A helical minibinder against a Methanospirillum response regulator

The starting design is a 63-residue minibinder that lays its second and third helices across a response regulator from Methanospirillum sp., covering a strand of the target and the helices on either side.

Target sequence: MIRILVVDDLEALLDVVKYILESNPDFEVDTAPSVDEALVLLEKHKYDIIISDYYMPEENGLEFLKQVRSMNLSIPFVIQTGHGDEITALEALQGGADFFLEKGSEGPLQYLAFTQIINLLVS

Starting design: MLTLRERAREHYLEIRRRYRESKDPDKRRLYRRLMKGYRIAVETGDEQIARDYVMIARQALKQ

The two are predicted to dock like this:
């Protein structure tokens, strides 16, 4: 069982992402619409990977990463951002993110391909 | 003629070379993450991941 935390302020997206990812019976997905809610979940559960949007109100994905690392958590951390944002992607990797994923124009269907990526990142 | 995947491999090899030569721990961590990104692009066959990591690697190599 791979336990996944997905953080994105677009709550309607979170429901779809959970449904798609949990089509893999080895995945258990929790979702959070904010950094604050994500931190509450991190106090309650151990996660094998975190997937966080970069652009969120109040605290962005890099600020969230820094908080996770300050808790001495080395969980694989993936930053998602919009198309063509190579500079943000480099900043995320420099800041300690383990992987970057572009939010594609395919919308939530892009998450069907994430099963293989998640397995490679947690292995 | 080089495919996108072959261009990504050329960047991977240069990143790997810099990783082996660098004594800067921040740069070594970045290079290791970029090499892992390339591996994921190859193993998934995902062209968007490959394009992203070619572009990110190019930014990193300017440093």
């Amino acid at each position: 069982m791979i336990r996944i935390l997905v953080v994105d302020d677009l709550e309607a997206l979170l429901d779809v992402v959970k449904y798609i990812l949990e089509s893999n019976p080895d995945f258990e997905v929790d979702t959070a619409p904010s950094v604050d809610e994500a931190l509450v979940l991190l106090e309650k559960h151990k996660y094998d990977i975190i997937i966080s949007d970069y652009y969120m109100p109040e605290e962005n994905g890099l600020e969230f990463l820094k908080q996770v690392r300050s808790m001495n958590l080395s969980i694989p951390f993936v930053i998602q951002t919009g198309h063509g944002d190579e500079i943000t992607a480099l900043e995320a990797l420099q800041g300690g993110a383990d992987f970057f994923l572009e939010k594609g124009s395919e919308g939530p269907l892009q998450y069907l391909a994430f099963t293989q990526i998640i397995n490679l990142l947690v292995s | 003629m080089l495919t996108l995947r072959e261009r990504a491999r050329e960047h991977y090899l240069e990143i790997r070379r810099r990783y082996r030569e660098s004594k800067d721990p921040d740069k070594r961590r970045l290079y290791r993450r970029l090499m892992k990104g390339y591996r994921i692009a190859v193993e998934t066959g995902d062209e968007q991941i490959a394009r992203d990591y070619v572009m990110i690697a190019r930014q990193a190599l300017k440093q």

On the binder's second helix, Leu30 rests against target Leu90, Leu93 and Gln94, Arg33 hydrogen-bonds to the target backbone, and Ile40 meets a hydrophobic patch formed by target Phe99, Leu120 and Leu121. On the third helix, Asp52, Tyr53 and Ile56 gather around target Phe100, while Met55 lies against target Glu86. All structures described here, and every verdict on whether a swap helps or harms binding, come from computation rather than measurement.

The first variant, Y53H, replaces a tyrosine that touches target Leu93 and Phe99 and hydrogen-bonds to the backbone of Phe100. The modelled interaction gets stronger, and this becomes the current lead. His53 sits against Phe99 and Phe100 without that bond, and binder Thr44, Ile49 and Gln59 gain contacts with target Ile117, Leu101 and Leu90, respectively. The smaller ring may let the helices settle better, although binder Arg33 and Gln48 also give up hydrogen bonds.

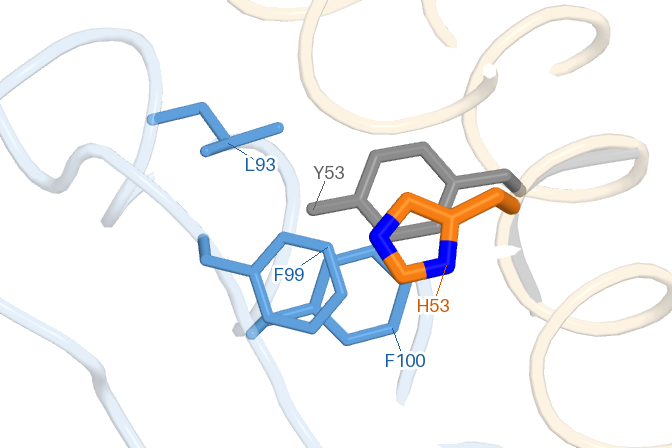
Y53H beside target Leu93, Phe99 and Phe100, with the old side chain in gray, the new one in orange and target residues in blue. In every panel, a dashed line is a polar contact in that particular model; the discussion ignores those that don't recur across predictions.

I40M changes the second-helix isoleucine, which now touches target Phe99, Ile117, Leu120 and Leu121. Computed binding goes down sharply. No reliable bound arrangement emerges, so it is only an inference that this patch prefers a compact, branched side chain.

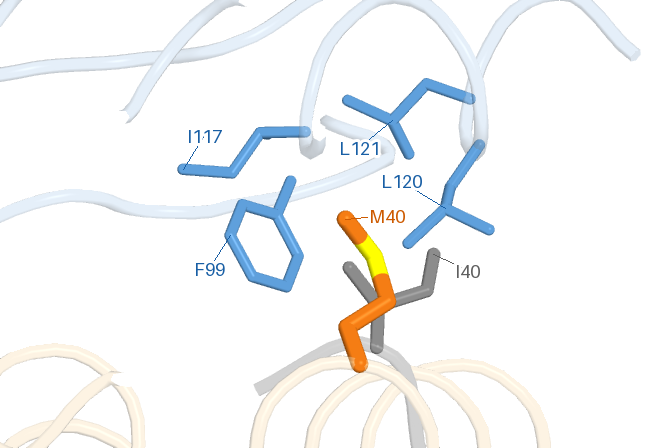
I40M with target Phe99, Ile117, Leu120 and Leu121.

On the first helix, R7K exchanges an arginine that has no lasting contact with the target. The modelled interaction gets weaker. Lysine makes no such contact either, and binder Ile49 regains a contact with target Phe99, so the interface does not explain the decline.

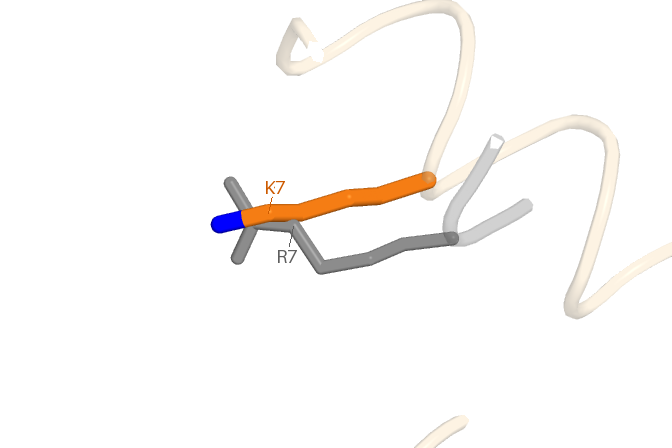
R7K, with no target residue near enough to be drawn.

K36R alters a second-helix lysine that only grazes target Leu121. Computed binding goes up, and the swap joins Y53H in the current lead. Arg36 lies against Leu121 and hydrogen-bonds to its backbone. The longer side chain probably brings its guanidinium group within reach of a carbonyl exposed at the end of the target helix.

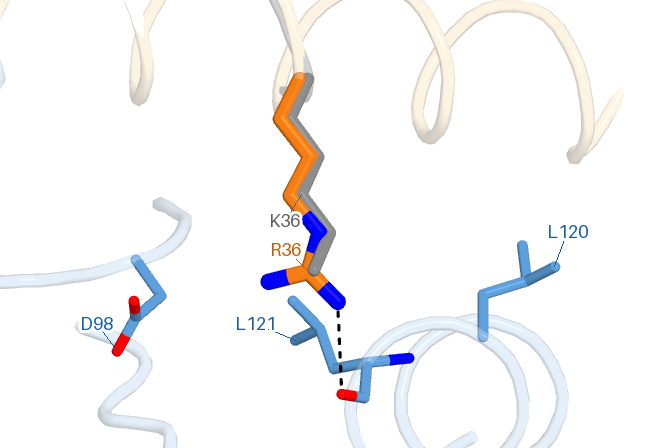
K36R with target Asp98, Leu120 and Leu121.

The next variant pairs D46F, at a loop aspartate with no stable target contact, with I49A, at a third-helix isoleucine touching target Leu101. The modelled interaction becomes much weaker. Phe46 reaches target Leu101, Ala113 and Ile117, Ala49 only brushes Phe99 and Leu101, and binder Ala60 leaves target Leu90. This variant alone cannot divide the blame between the swaps.

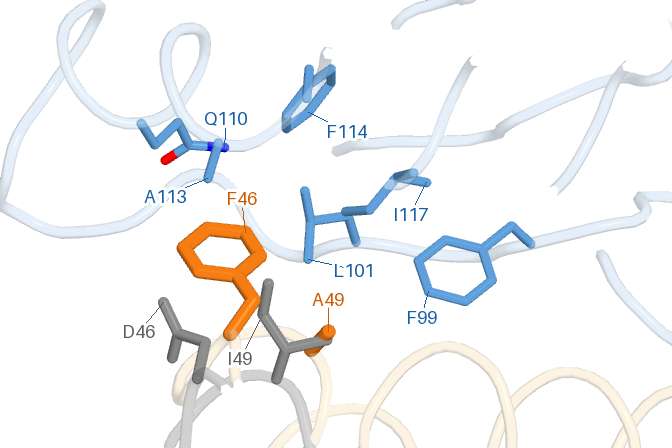
D46F and I49A with target Phe99, Leu101, Gln110, Ala113, Phe114 and Ile117.

D52N and Q63A are made together. Binder Asp52 touches target Phe100 and lies near the like charge of Glu102, while Gln63 hydrogen-bonds to target Gln94. Computed binding falls steeply. Asn52 scarcely reaches Phe100 or Glu102, and Ala63 has no steady partner. Either loss could outweigh any relief from charge repulsion.

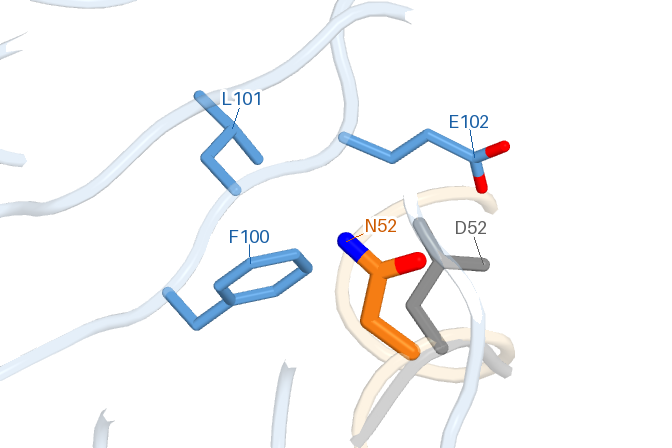
D52N with target Phe100, Leu101 and Glu102.

Q59E puts a charge on a third-helix position whose glutamine rests on target Ile87 and Leu90. The result is a far weaker modelled interaction. Glu59 keeps those contacts but also meets target Glu86, and repulsion between the carboxylates is the likely cost.

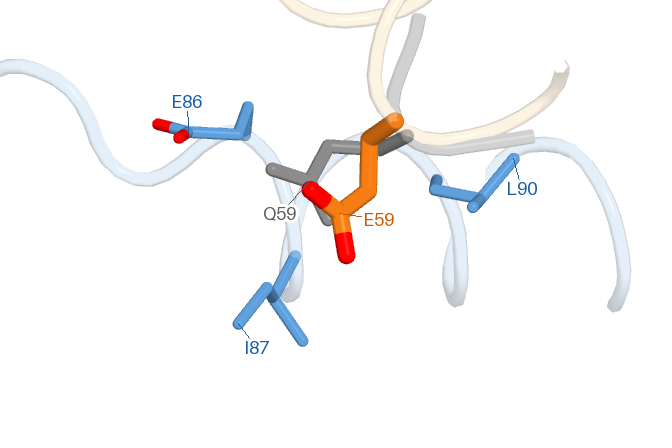
Q59E with target Glu86, Ile87 and Leu90.

D46F is then made alone, again replacing the loop aspartate that lacks a steady target contact. Computed binding goes down, though less than with I49A alongside. Phe46 touches target Ala113, but the backbone of binder Glu43 loses its hydrogen bond to target Gln116. The bulky ring may disturb the turn between the binder's helices.

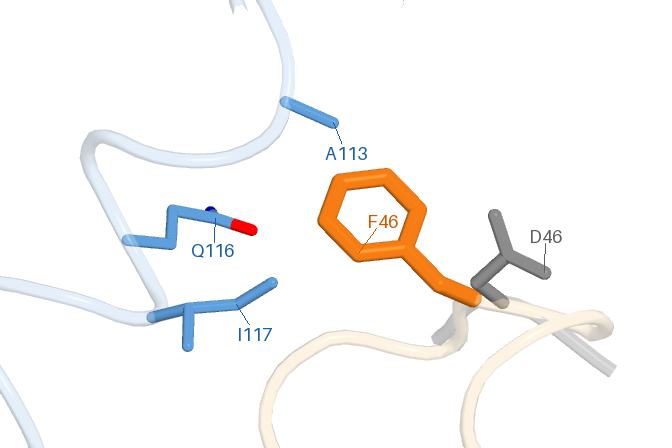
D46F with target Ala113, Gln116 and Ile117.

E43I replaces that second-helix glutamate, which touches target Leu120 as well as bonding to Gln116 through its backbone. The modelled interaction weakens greatly, and the binder can no longer be placed with confidence. A β-branched hydrophobic residue may be ill suited near this helix end, but there are no contacts to confirm it.

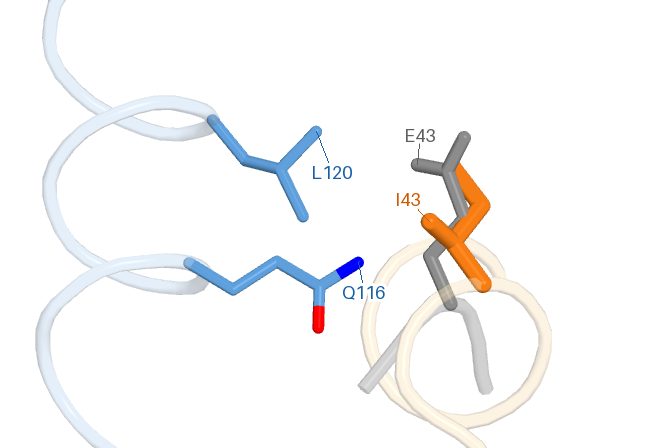
E43I with target Gln116 and Leu120.

A41M enlarges a second-helix alanine at the fringe of target Phe99, while Q59T shortens the glutamine lying on target Ile87 and Leu90. Together they send computed binding far down. Met41 finds no stable contact, Thr59 shifts to target Glu86, and binder Thr44 and His53 part from Ile117 and Phe99, respectively. A new salt bridge between binder Arg36 and target Asp98 apparently cannot compensate, and either swap could be responsible.

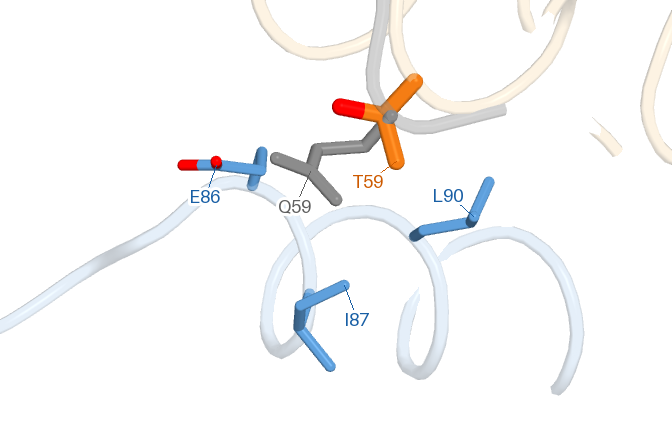
Q59T with target Glu86, Ile87 and Leu90.

I40M returns on the lead carrying Arg36, where the isoleucine contacts target Phe99, Leu120 and Leu121. The modelled interaction gets much weaker. Met40 keeps these partners and adds Ile117, but binder Arg36 loses its bond to the Leu121 backbone. The longer, more flexible methionine may reach more of the patch while fitting it less well.

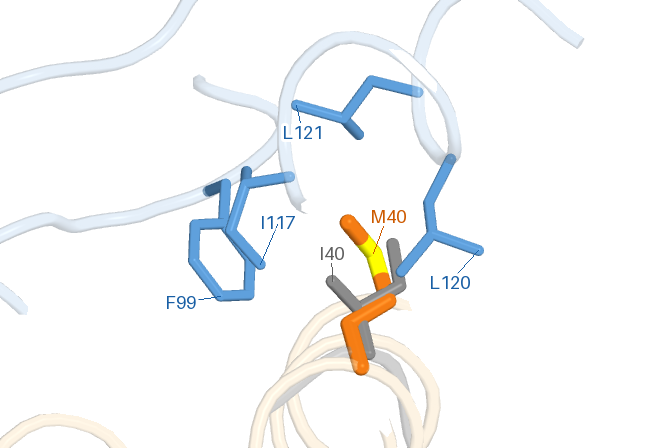
I40M among target Phe99, Ile117, Leu120 and Leu121.

H53I removes the histidine ring that lies against target Phe99 and Phe100. Computed binding drops a long way, and no dependable model of the complex results. Branched isoleucine perhaps cannot lie along the strand as a flat ring can.

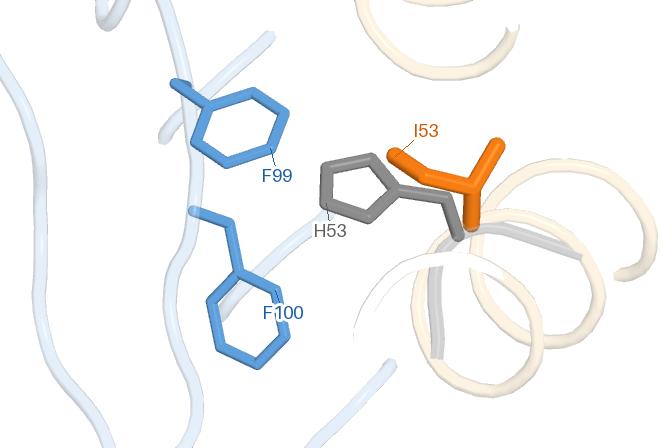
H53I with target Phe99 and Phe100.

L30I exchanges the leucine touching target Leu90, Leu93 and Gln94 for its isomer. The modelled interaction is far weaker, and the binder's placement becomes uncertain. Since size and hydrophobicity hardly change, the position of the branch probably matters, either for the fit or for the binder's own helix.

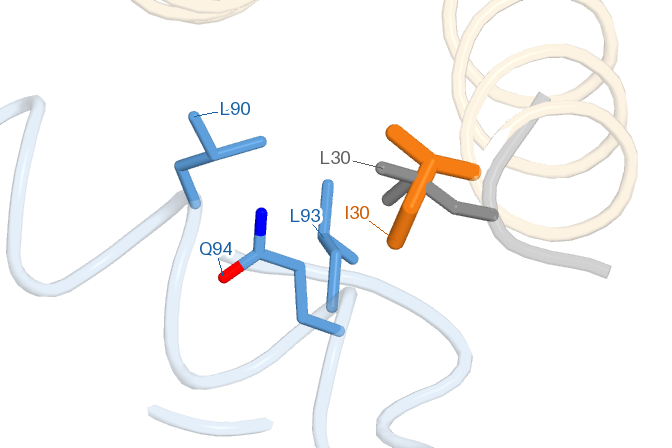
L30I with target Leu90, Leu93 and Gln94.

H53W puts a larger ring where histidine meets target Phe99 and Phe100. Computed binding goes down heavily. Trp53 holds no steady target contact, and binder Glu43 and Thr44 lose their links to target Gln116 and Ile117. Taken with tyrosine and isoleucine, this suggests a site suited to a small, polar ring.

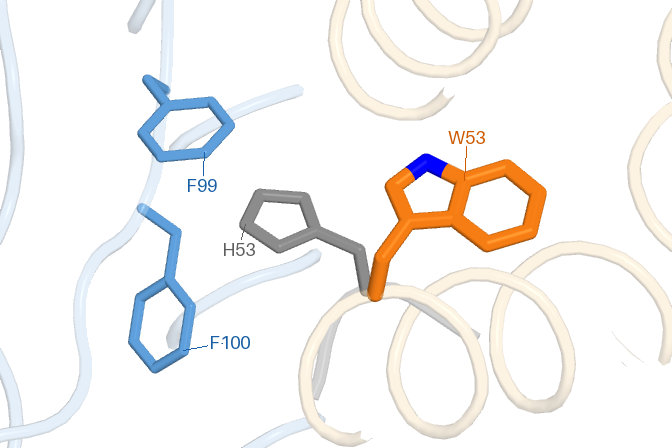
H53W with target Phe99 and Phe100.

Early in the third helix, Q48I replaces a glutamine in marginal contact with target Glu102. The modelled interaction weakens. Ile48 only skims target Glu106, and binder Ala60 loses Leu90 as Ile56 gains Glu86. A hydrophobic side chain probably has little to offer these acidic surroundings.

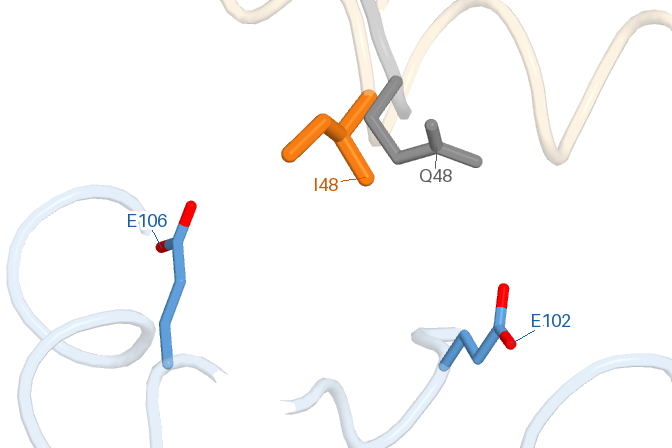
Q48I with target Glu102 and Glu106.

I49A and Q59A trim two third-helix residues, the isoleucine touching target Leu101 and the glutamine touching Ile87 and Leu90. Computed binding goes up, and both swaps enter the current lead. Ala49 is in only faint contact with Phe99 and Leu101, and Ala59 rests on target Glu86. Binder Gln48 now lies against Leu101 and Glu102, and Asp52 hydrogen-bonds to the Glu102 backbone, although binder Thr44, His53 and Ala60 lose contacts. Smaller side chains may let the helix approach the strand more closely. Neither swap can be credited alone, particularly as I49A accompanies a large decline when paired with D46F.

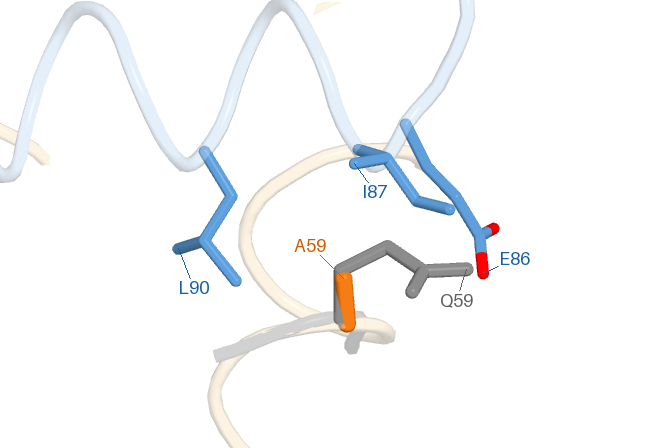
Q59A with target Glu86, Ile87 and Leu90.

A59E changes the new alanine resting on target Glu86. The modelled interaction gets much weaker. Glu59 adds contact with target Leu90 but again sets a negative charge beside Glu86, supporting the repulsion inferred from Q59E.

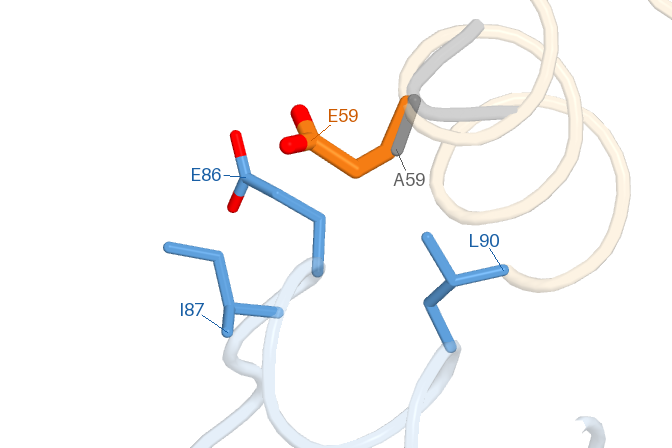
A59E with target Glu86, Ile87 and Leu90.

D52E lengthens the aspartate that touches target Phe100 and Glu102 and bonds to the latter's backbone. Computed binding goes down by a wide margin. Glu52 retains these interactions, remains near the charge of Glu102 and adds Leu101, so the contacts offer no clear explanation. The extra methylene may make the same bond costlier to form.

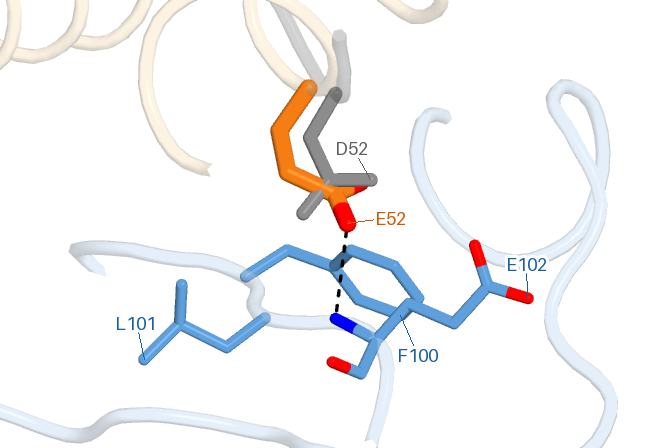
D52E with target Phe100, Leu101 and Glu102.

R36M is combined with A59Y. In the current lead, Arg36 lies on target Leu121 and bonds to the backbones of Leu120 and Leu121, while Ala59 touches target Glu86. The pair greatly weakens the modelled interaction. Met36 has no lasting target contact, whereas Tyr59 spreads over Glu86, Ile87 and Leu90. Losing the arginine's hydrogen bonds is a plausible cause, though crowding by tyrosine cannot be excluded.

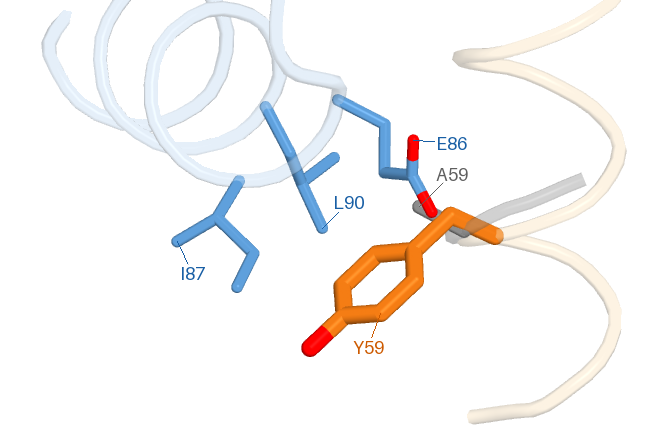
A59Y with target Glu86, Ile87 and Leu90.

The best design overall carries K36R, I49A, Y53H and Q59A. Its interface is confidently predicted, and its modelled interaction is far stronger than that of the starting design.

Final design: MLTLRERAREHYLEIRRRYRESKDPDKRRLYRRLMRGYRIAVETGDEQAARDHVMIARAALKQ

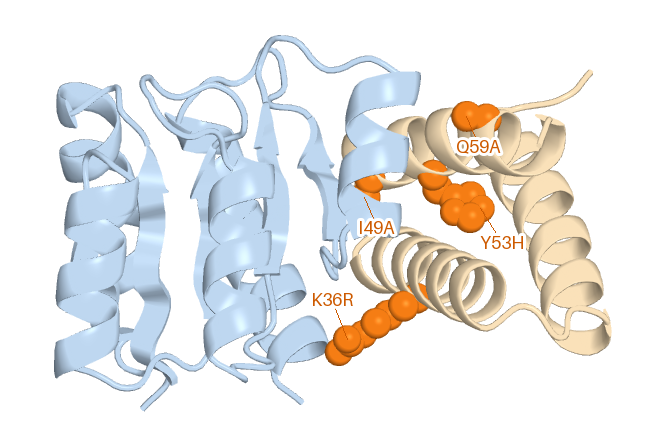
The final complex, with the target in pale blue, the binder in pale orange and the side chains that differ from the start as orange spheres.

Against this target, the predictions favor closely fitted hydrophobic side chains flanked by hydrogen bonds to the target backbone. Binder Leu30 and Ile56 cover the surface around target Leu90 and Leu93, and Ile40 fills the patch of Phe99, Ile117, Leu120 and Leu121, with binder Glu43 and Thr44 at its edge. Arginines at binder positions 33 and 36 reach the backbone near the ends of target helices, and a short aspartate at 52 reaches that of the strand. Histidine is preferred at 53, and alanines at 49 and 59 are favored as a pair. The predictions argue against a negative charge at 59 beside target Glu86, against hydrophobic replacements at binder positions 43, 46 and 48, and against even the conservative changes of shape tried at 30, 40 and 52.